# Antibody Fv design against a Planctomycetota Rieske (2Fe-2S) protein

Target, a Rieske (2Fe-2S) protein from Planctomycetota: MVREMESTGKPAKRYITVAHLEELPEGGSLLVQKDGHDIALFRVQDEVFAMSDLCPHMGDSLSAGQLWEGTIICPRHMWAFRLKDGVCEDVPNLRATLYEVRLVEGEIQVALPPERPPLSAETGECGDCNCGR

Starting Fv, with each chain numbered sequentially: VH: DVQLQESGPSLVKPSQTLSLTCSVTGDSIEGDGRSWIRKFPGNRLEYMGYVPYSGRAYYNPSLKSRISITRDTSKNQYYLDLNSVTTEDTATYYCANALLEYWGQGTLVTVSA VL: DIVLTQSPATLSVTPGNSVSLSCRASQSVRDYFHWYQQKSHESPRLLIKAADELESGIPSRFSGSGSGTDFTLSINSVETEDFGMYFCQQHSLVPLTFGGGTKLEIK

In silico complex, binder last:
């Protein structure tokens, strides 16, 4: 895990190693499970992108989707998410969650948000919602 | 309920452009990708492509540069243009949502001299 | 492109009997897979989504099973309105592709 501190005294972004570059060929996708996150990695035109593997619509695996013209297509509803900013091509105001990526001596490192406190009190029954659909 | 209705000419001459319109009622075309599919004589179905909210369409490579799918959200319509048609483009053309869950009634287009 | 191969091409059945229709994919499509019925002069009708989820309004005599590359549509106690064409379809990869169809006809 590589960390850095900003000169202003603010905490630096916490980067962690999630894979080595040789595990991710050009045009490839890789799922990495690290620190309680499912992380999808993509390599396109020698650039590496990282996002949450959970499609924001229904949670399907984005790393199992299809790369197409700078997007990743989730096969559940054929929604495409741009690799550079996570914007959904198919619906307004929806984004995949992106992680910042850096390459350090052949290591793929991503910046992850701080781990959130457990939200067990918000676990509710789906009495008035459409569970699963 | 969402309803889709194809419209356009039923006869097109070879080398011309086939142009069809899908009119959507009961939903905004901004909420889902909109697809075109065709069925040839002999019951073969071919996915032609779709246009998403962004307007950046996907096209089946089998149609190469002959196809254009566009939309006009103010009219709640989307369009198919197929250039340089031949008799082999004779088919029933359908519009549908992105996952092909609901389809229009279809329109037969015959390409003949 | 993912090739879907349906078998048999034609299936003759006496009403009241049960049948199964097969669809095989050239590579895994997981459960990104639909079944359709199409009668003469009608649009395709979605029967089964996600390989095994019965679409609303479809009779319970229809069921789907399978995942990956091998899929089956079953019709328990075929009724006269069930005769027509049946197509499988995958949406795991673009372009979306269809099987060549199975014609279900009266014996």
């Amino acid at each position: 895990m590589v960390r850095e501190m900003e000169s202003t005294g603010k905490p630096a972004k916490r980067y962690i190693t999630v894979a080595h570059l040789e595990e991710l060929p050009e045009g490839g996708s890789l799922l990495v499970q690290k620190d309680g996150h499912d992380i999808a990695l993509f390599r396109v035109q020698d650039e590496v992108f990282a996002m949450s593997d959970l499609c924001p619509h229904m949670g399907d695996s984005l790393s199992a989707g299809q790369l197409w013209e700078g997007t990743i297509i989730c096969p559940r509803h054929m929604w495409a998410f741009r690799l550079k900013d996570g914007v959904c091509e198919d619906v307004p105001n929806l984004r995949a969650t992106l992680y910042e990526v850096r390459l350090v001596e052949g290591e793929i490192q991503v910046a992850l948000p701080p781990e959130r406190p457990p939200l067990s009190a918000e676990t509710g029954e789906c009495g008035d919602c459409n569970c699963g659909r | 309920d969402v309803q889709l209705q194809e419209s356009g000419p039923s006869l097109v001459k070879p080398s011309q452009t086939l142009s069809l319109t899908c009119s959507v009622t009961g939903d905004s075309i901004e909420g889902d990708g909109r697809s075109w599919i065709r069925k040839f004589p002999g019951n073969r179905l071919e996915y032609m492509g779709y246009v998403p909210y962004s307007g950046r369409a996907y096209y089946n490579p089998s149609l190469k540069s002959r196809i254009s799918i566009t939309r006009d959200t103010s009219k709640n319509q989307y369009y198919l243009d197929l250039n340089s048609v031949t008799t082999e483009d004779t088919a029933t053309y359908y519009c549908a949502n992105a996952l092909l869950e609901y389809w229009g009634q279809g329109t037969l287009v015959t390409v003949s001299a | 492109d993912i090739v879907l191969t349906q078998s048999p091409a034609t299936l003759s059945v006496t009403p009241g009997n049960s049948v199964s229709l097969s669809c095989r994919a050239s590579q895994s499509v997981r459960d990104y897979f639909h079944w359709y019925q199409q009668k003469s002069h009608e649009s395709p009708r979605l029967l089964i989504k996600a390989a095994d989820e019965l679409e609303s309004g479809i009779p319970s005599r229809f069921s789907g099973s399978g995942s990956g590359t091998d899929f089956t549509l079953s019709i328990n106690s075929v009724e006269t309105e069930d005769f027509g064409m049946y197509f499988c379809q995958q949406h795991s990869l673009v372009p979306l592709t269809f099987g060549g169809g199975t014609k279900l006809e009266i014996k």

All structures and outcomes here came from computational prediction rather than measurement, so real binding may differ.

## The heavy chain near target Trp68 and Asp90

The first design made heavy Y58W in CDR-H2, where the tyrosine lay against target Trp68. It ranked level with the starting Fv, which remained the current lead. The tryptophan rested on the same residue, so the larger ring apparently added little to an existing aromatic contact.

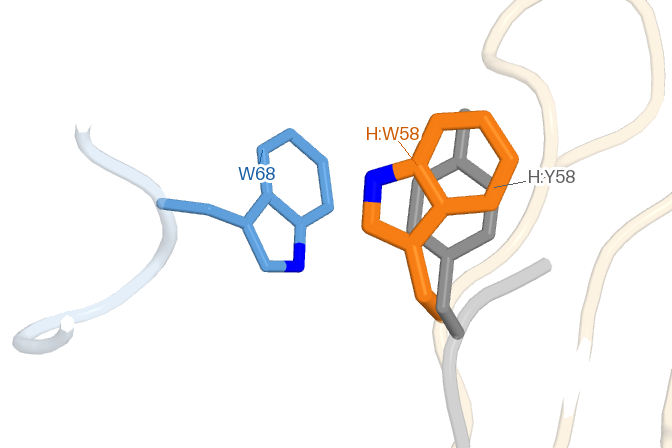
Heavy Y58W beside target Trp68, with the old side chain in gray, the new one in orange and target residues in blue. In every panel, a dashed line is a polar contact in that particular model; the text counts only contacts that most of the models share.

Heavy E30I replaced a CDR-H1 glutamate that only grazed target Asp90 and Pro92. The calculation had no preference, and the mutation was dropped. Ile30 found no stable partner, although heavy Leu99 picked up a contact with target Arg76. A hydrophobic side chain probably had little to bury at this edge.

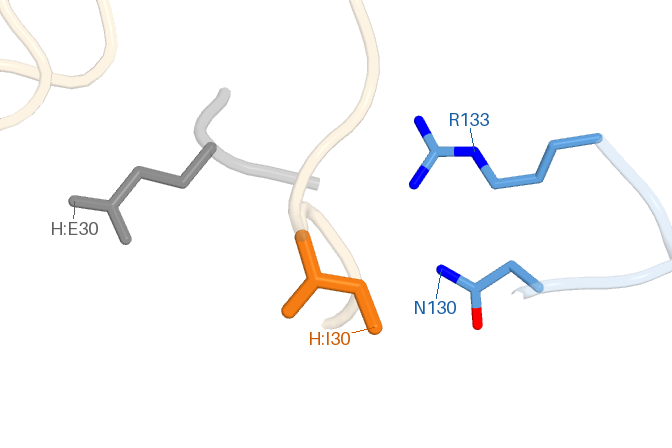
Heavy E30I with target Asn130 and Arg133, the old binder superimposed on the new pose.

In CDR-H2, heavy P52L changed a proline that sat against target Asp90. This design scored above the starting Fv and became the current lead. Leucine kept that contact and also reached target Trp68 and Glu89, while heavy Tyr53 gained a backbone hydrogen bond to Asp90. The longer side chain may have filled spare room, and removing the proline ring may have let the loop settle.

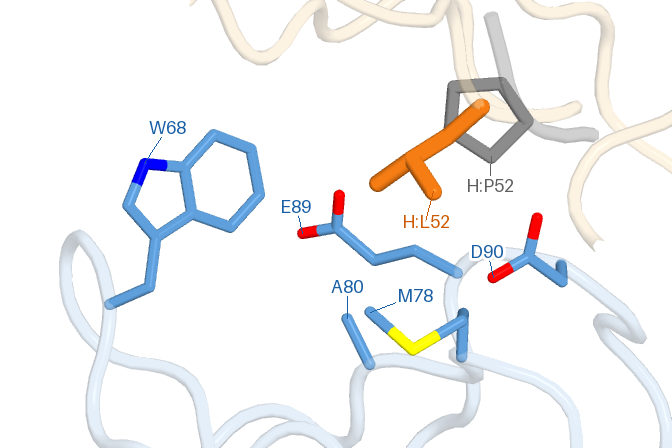
Heavy P52L among target Trp68, Met78, Ala80, Glu89 and Asp90.

Heavy Y58W was then tried on the Leu52 background, where Tyr58 still leaned on target Trp68. The ranking was essentially unchanged, and the tyrosine stayed. Trp58 again touched only Trp68, suggesting that either ring served.

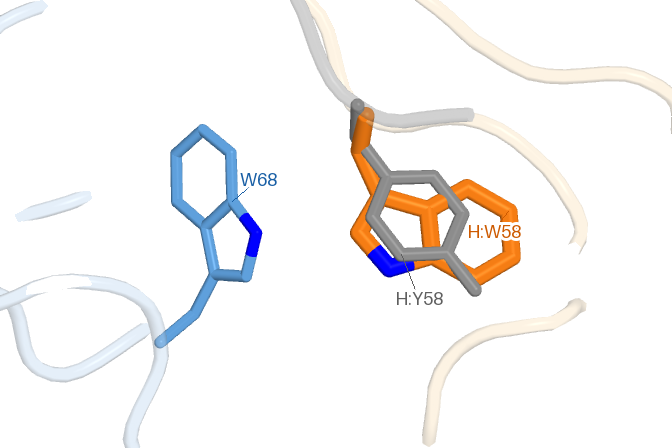
Heavy Y58W and target Trp68 in the Leu52 background.

## CDR-H2, its neighboring loops and the target's acidic residues

The next design combined heavy R56Y/L99T with light V94T. Heavy Arg56 had lain against target Trp68, formed salt bridges with Glu69 and Glu89, and hydrogen-bonded to the Glu69 backbone. Heavy Leu99, in CDR-H3, had touched target Arg76, His77 and Met78, and the backbone of light Val94, in CDR-L3, had bonded to target Gln66.

The combination ranked far worse than the current lead. Tyr56 hydrogen-bonded to Trp68 and touched Glu69 but could not form salt bridges. Thr99 retained only His77, and heavy Leu52 lost Trp68. New hydrogen bonds from light Thr94 to Gln66 and from heavy Ser54 to the Glu89 backbone evidently did not compensate. Lost charge pairing and lost hydrophobic contact were both plausible causes.

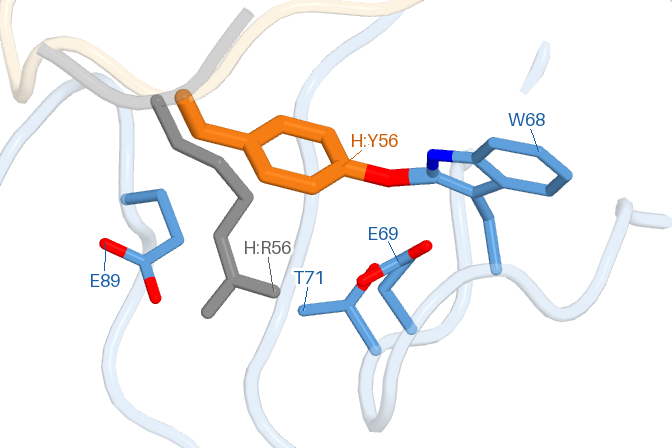
Heavy R56Y with target Trp68, Glu69, Thr71 and Glu89.

Heavy G31A/Y53F was paired with light L96F. The backbone of heavy Gly31 had hydrogen-bonded to target Trp79. Heavy Tyr53 had covered target Asp90 and Pro92, with a backbone bond to Asp90, and light Leu96 had rested on target Met78.

The calculation strongly disfavored this design and could not place it reliably on the target, leaving no contacts to interpret. Added bulk at heavy 31 or light 96 could have crowded the interface, but neither was separated from the loss of the tyrosine hydroxyl.

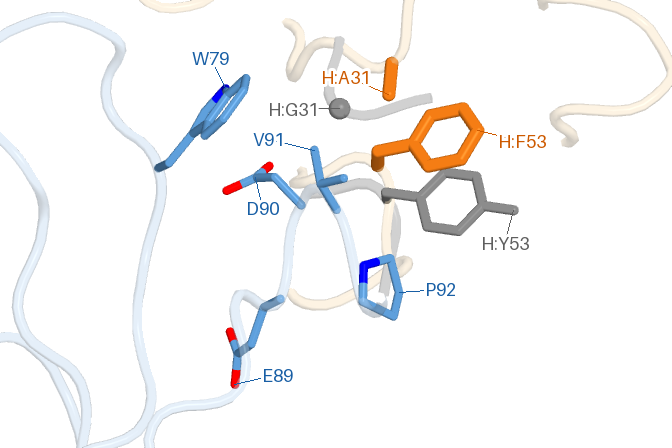
Heavy Y53F and G31A with target Trp79, Glu89, Asp90, Val91 and Pro92.

Heavy S54D/R56W came together with light A50L. Heavy Ser54 had hydrogen-bonded to target Glu89, including a bond between their backbones, and heavy Arg56 had paired with Glu69 and Glu89. Light Ala50, in CDR-L2, had only brushed target Arg76.

This design scored far below the current lead, and its binding pose was uncertain. It removed a positive charge and added a negative one beside the target's glutamates, so repulsion was a likely contributor. The bulk of the tryptophan or leucine may also have mattered.

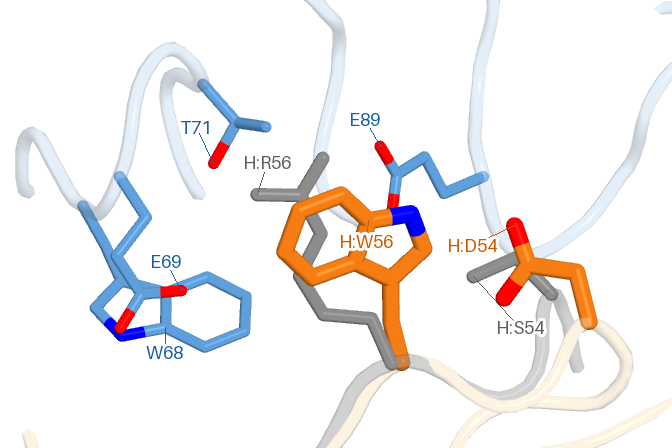
Heavy R56W and S54D near target Trp68, Glu69, Thr71 and Glu89, the variant superimposed on the earlier design's pose.

Heavy R56D alone reversed the charge of the residue that lay on target Trp68 and bridged Glu69 and Glu89. It ranked far worse, with no dependable pose. A short, acidic side chain would be expected to repel the glutamates and lose the arginine's long contact with the tryptophan. Losing Arg56 could therefore also have contributed to the earlier drops with tyrosine and tryptophan.

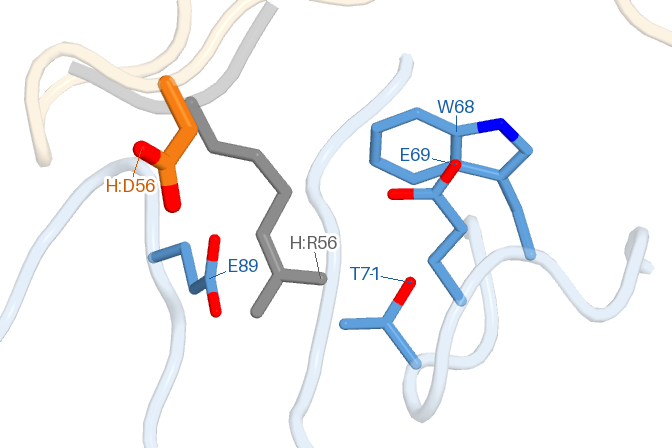
Heavy R56D with target Trp68, Glu69, Thr71 and Glu89.

## The surface around target Gln66 and Met78

Light V94I enlarged a residue whose only steady contact in the current lead was its backbone hydrogen bond to target Gln66. The design was neither favored nor disfavored, and valine was retained. Isoleucine preserved the bond and touched target Gln66, Trp68 and Ile73. The contacts did not explain why this extra packing brought no gain.

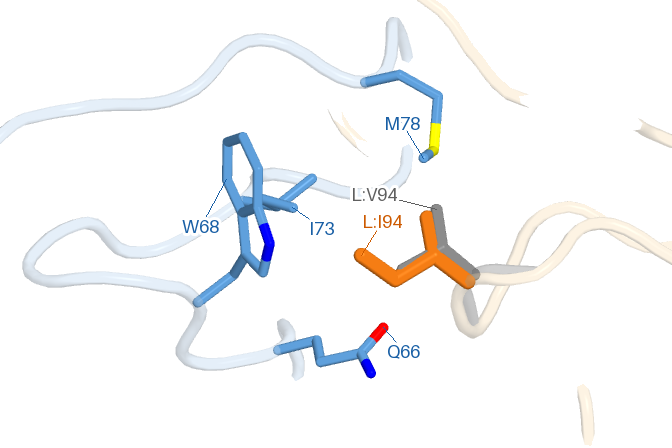
Light V94I among target Gln66, Trp68, Ile73 and Met78.

Another design joined heavy I29N/R34W/Y58W to light V94L. Heavy Ile29 and Arg34, in CDR-H1, had no lasting contact with the target. Heavy Tyr58 lay on target Trp68, and light Val94 made its backbone bond to Gln66.

The design ranked better and became the current lead, carrying all four mutations forward. Light Leu94 kept the bond and settled against Gln66 and Met78, while heavy Trp58 stayed on Trp68. Heavy Asn29 and Trp34 remained out of contact. Heavy Ser54 lost its bond between backbones with Glu89, and heavy Leu99 lost Met78. Since Y58W alone had been neutral, the gain may have come from leucine's fit on the methionine or from indirect changes to CDR-H1, but neither was isolated.

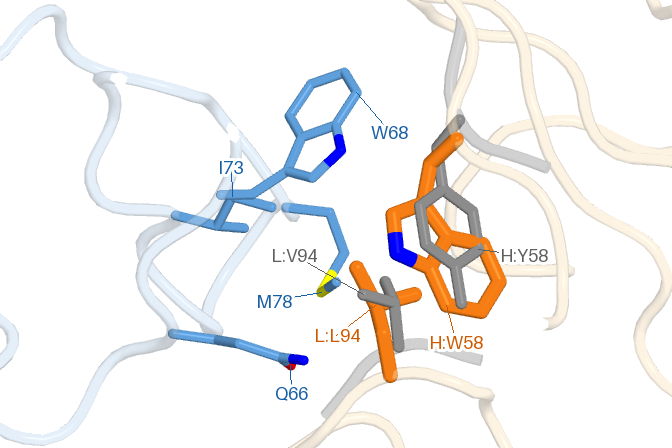
Light V94L and heavy Y58W with target Gln66, Trp68, Ile73 and Met78.

Heavy Y50F/Y53K/A57H/L99K altered CDR-H2 and CDR-H3. Tyr50 had been in marginal contact with target Ile73 and Met78, as had Ala57 with Trp68. Tyr53 had covered target Asp90 and Pro92, and Leu99 had touched Arg76 and His77.

The result was far below the current lead. Phe50 and His57 stayed marginal, Lys53 found no steady partner despite the nearby aspartate, and Lys99 touched only His77. Heavy Arg56 gained packing against Glu89. A lysine beside target Arg76 may have been repelled, and, like threonine earlier, it gave up leucine's hydrophobic contact. Both replacements came with other mutations, so this remained an inference.

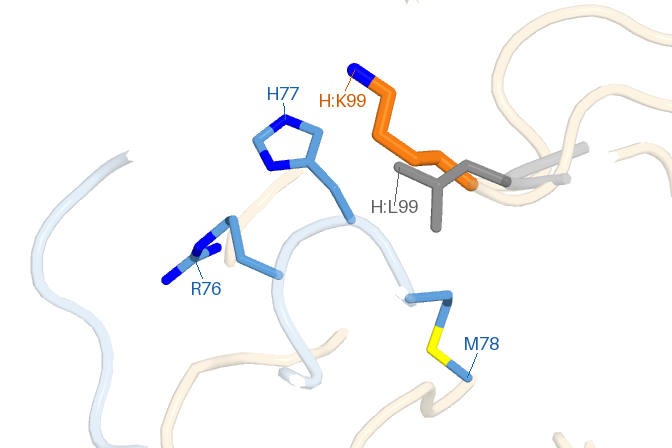
Heavy L99K beside target Arg76, His77 and Met78.

## CDR-L1 and the target's Asp60 loop

Light R30H replaced an arginine that skimmed target Ser61 and Ala64. It scored on a par with the current lead and was not kept. His30 made no consistent contact, while heavy Leu99 regained target Met78. This peripheral position seemed to contribute little.

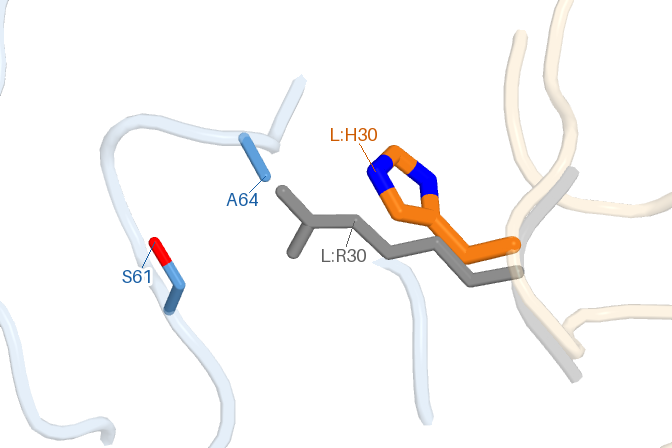
Light R30H near target Ser61 and Ala64.

Light Y32M changed a tyrosine that hydrogen-bonded to target Asp60 and lay against Asp60, Pro75 and Arg76. The calculation disfavored it. Methionine kept Pro75 and Arg76 but lost Asp60 entirely, and heavy Leu99 again touched Met78. The likely cost was the missing hydroxyl, along with the flat ring that held it toward the aspartate.

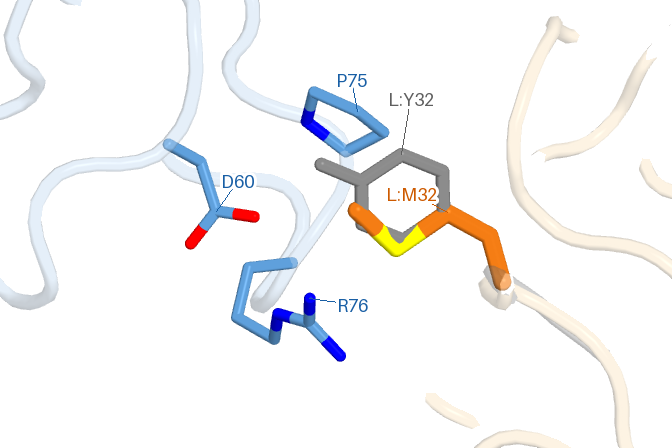
Light Y32M with target Asp60, Pro75 and Arg76.

## The edges at target Asp90 and Ala64

Heavy L52P/Y53S, which restored the original proline, was combined with light S92K in CDR-L3. Heavy Leu52 had been touching target Trp68 and Glu89, and heavy Tyr53 had covered Asp90 and Pro92. Light Ser92 had scarcely reached target Pro75.

This design scored above the current lead and replaced it. Pro52 only grazed Asp90, but Ser53 hydrogen-bonded to that residue's backbone. Light Lys92 lay against target Ala64 and bonded to its backbone. Heavy Glu30 gained contact with target Val91, and heavy Leu99 with Met78. The new hydrogen bonds may have outweighed the lost packing, and leucine's earlier advantage may have depended on having tyrosine next to it. No single mutation could be credited.

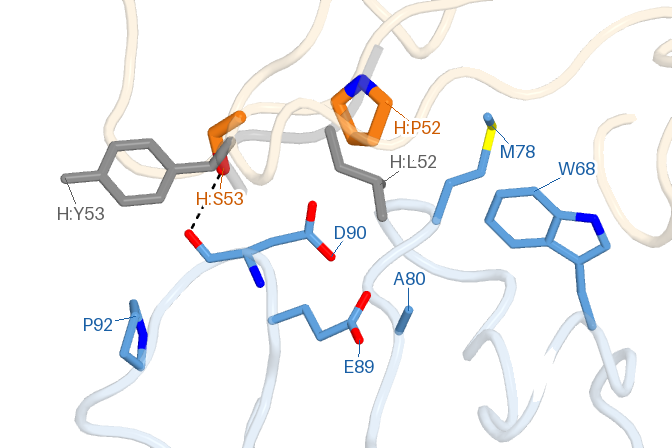
Heavy L52P and Y53S with target Trp68, Met78, Ala80, Glu89, Asp90 and Pro92.

## The whole interface

That last design was the best overall. It ranked far better than the starting Fv and had a confidently predicted interface, carrying heavy I29N/R34W/Y53S/Y58W and light S92K/V94L.

Final sequence: VH: DVQLQESGPSLVKPSQTLSLTCSVTGDSNEGDGWSWIRKFPGNRLEYMGYVPSSGRAWYNPSLKSRISITRDTSKNQYYLDLNSVTTEDTATYYCANALLEYWGQGTLVTVSA VL: DIVLTQSPATLSVTPGNSVSLSCRASQSVRDYFHWYQQKSHESPRLLIKAADELESGIPSRFSGSGSGTDFTLSINSVETEDFGMYFCQQHKLLPLTFGGGTKLEIK

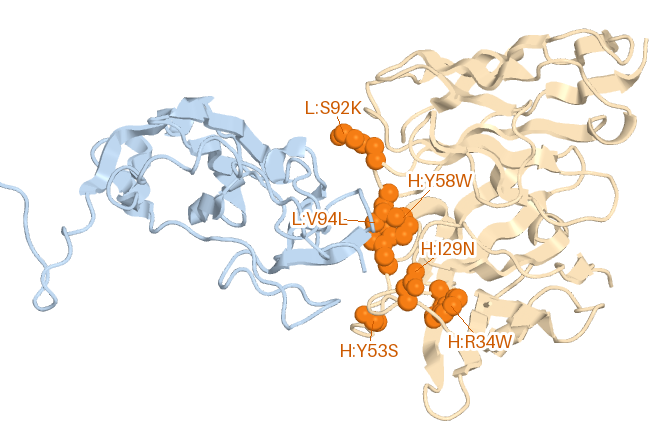
The final complex, with the target in pale blue, the binder in pale orange and side chains that differ from the start as orange spheres.

## What the target wants from a binder

The predictions favored arginine at heavy 56, lying on target Trp68 and pairing with Glu69 and Glu89, and tyrosine at light 32, bonding to target Asp60. These had the clearest support from single mutations. Heavy 58 accepted tyrosine or tryptophan against Trp68.

In the best model, target Met78 was surrounded by heavy Tyr50 and Leu99 and light Leu94 and Leu96, suggesting a preference for hydrophobic side chains. Light Asp31 paired with target Arg76. Hydrogen bonds reached the target backbone from heavy Ser53 and light His91 and Lys92, while the backbones of heavy Gly31 and light Leu94 bonded to Trp79 and Gln66. Leucine at heavy 52 was favored beside Tyr53, but the best design used proline beside serine.

The calculation argued against an acid at heavy 56 and against giving up the light 32 tyrosine. Aromatics at heavy 56, an acid at heavy 54, polar residues at heavy 99 and extra bulk at heavy 31 or light 96 appeared only in disfavored combinations, so they warranted caution. The mutations tried at position 30 of either chain made little predicted difference.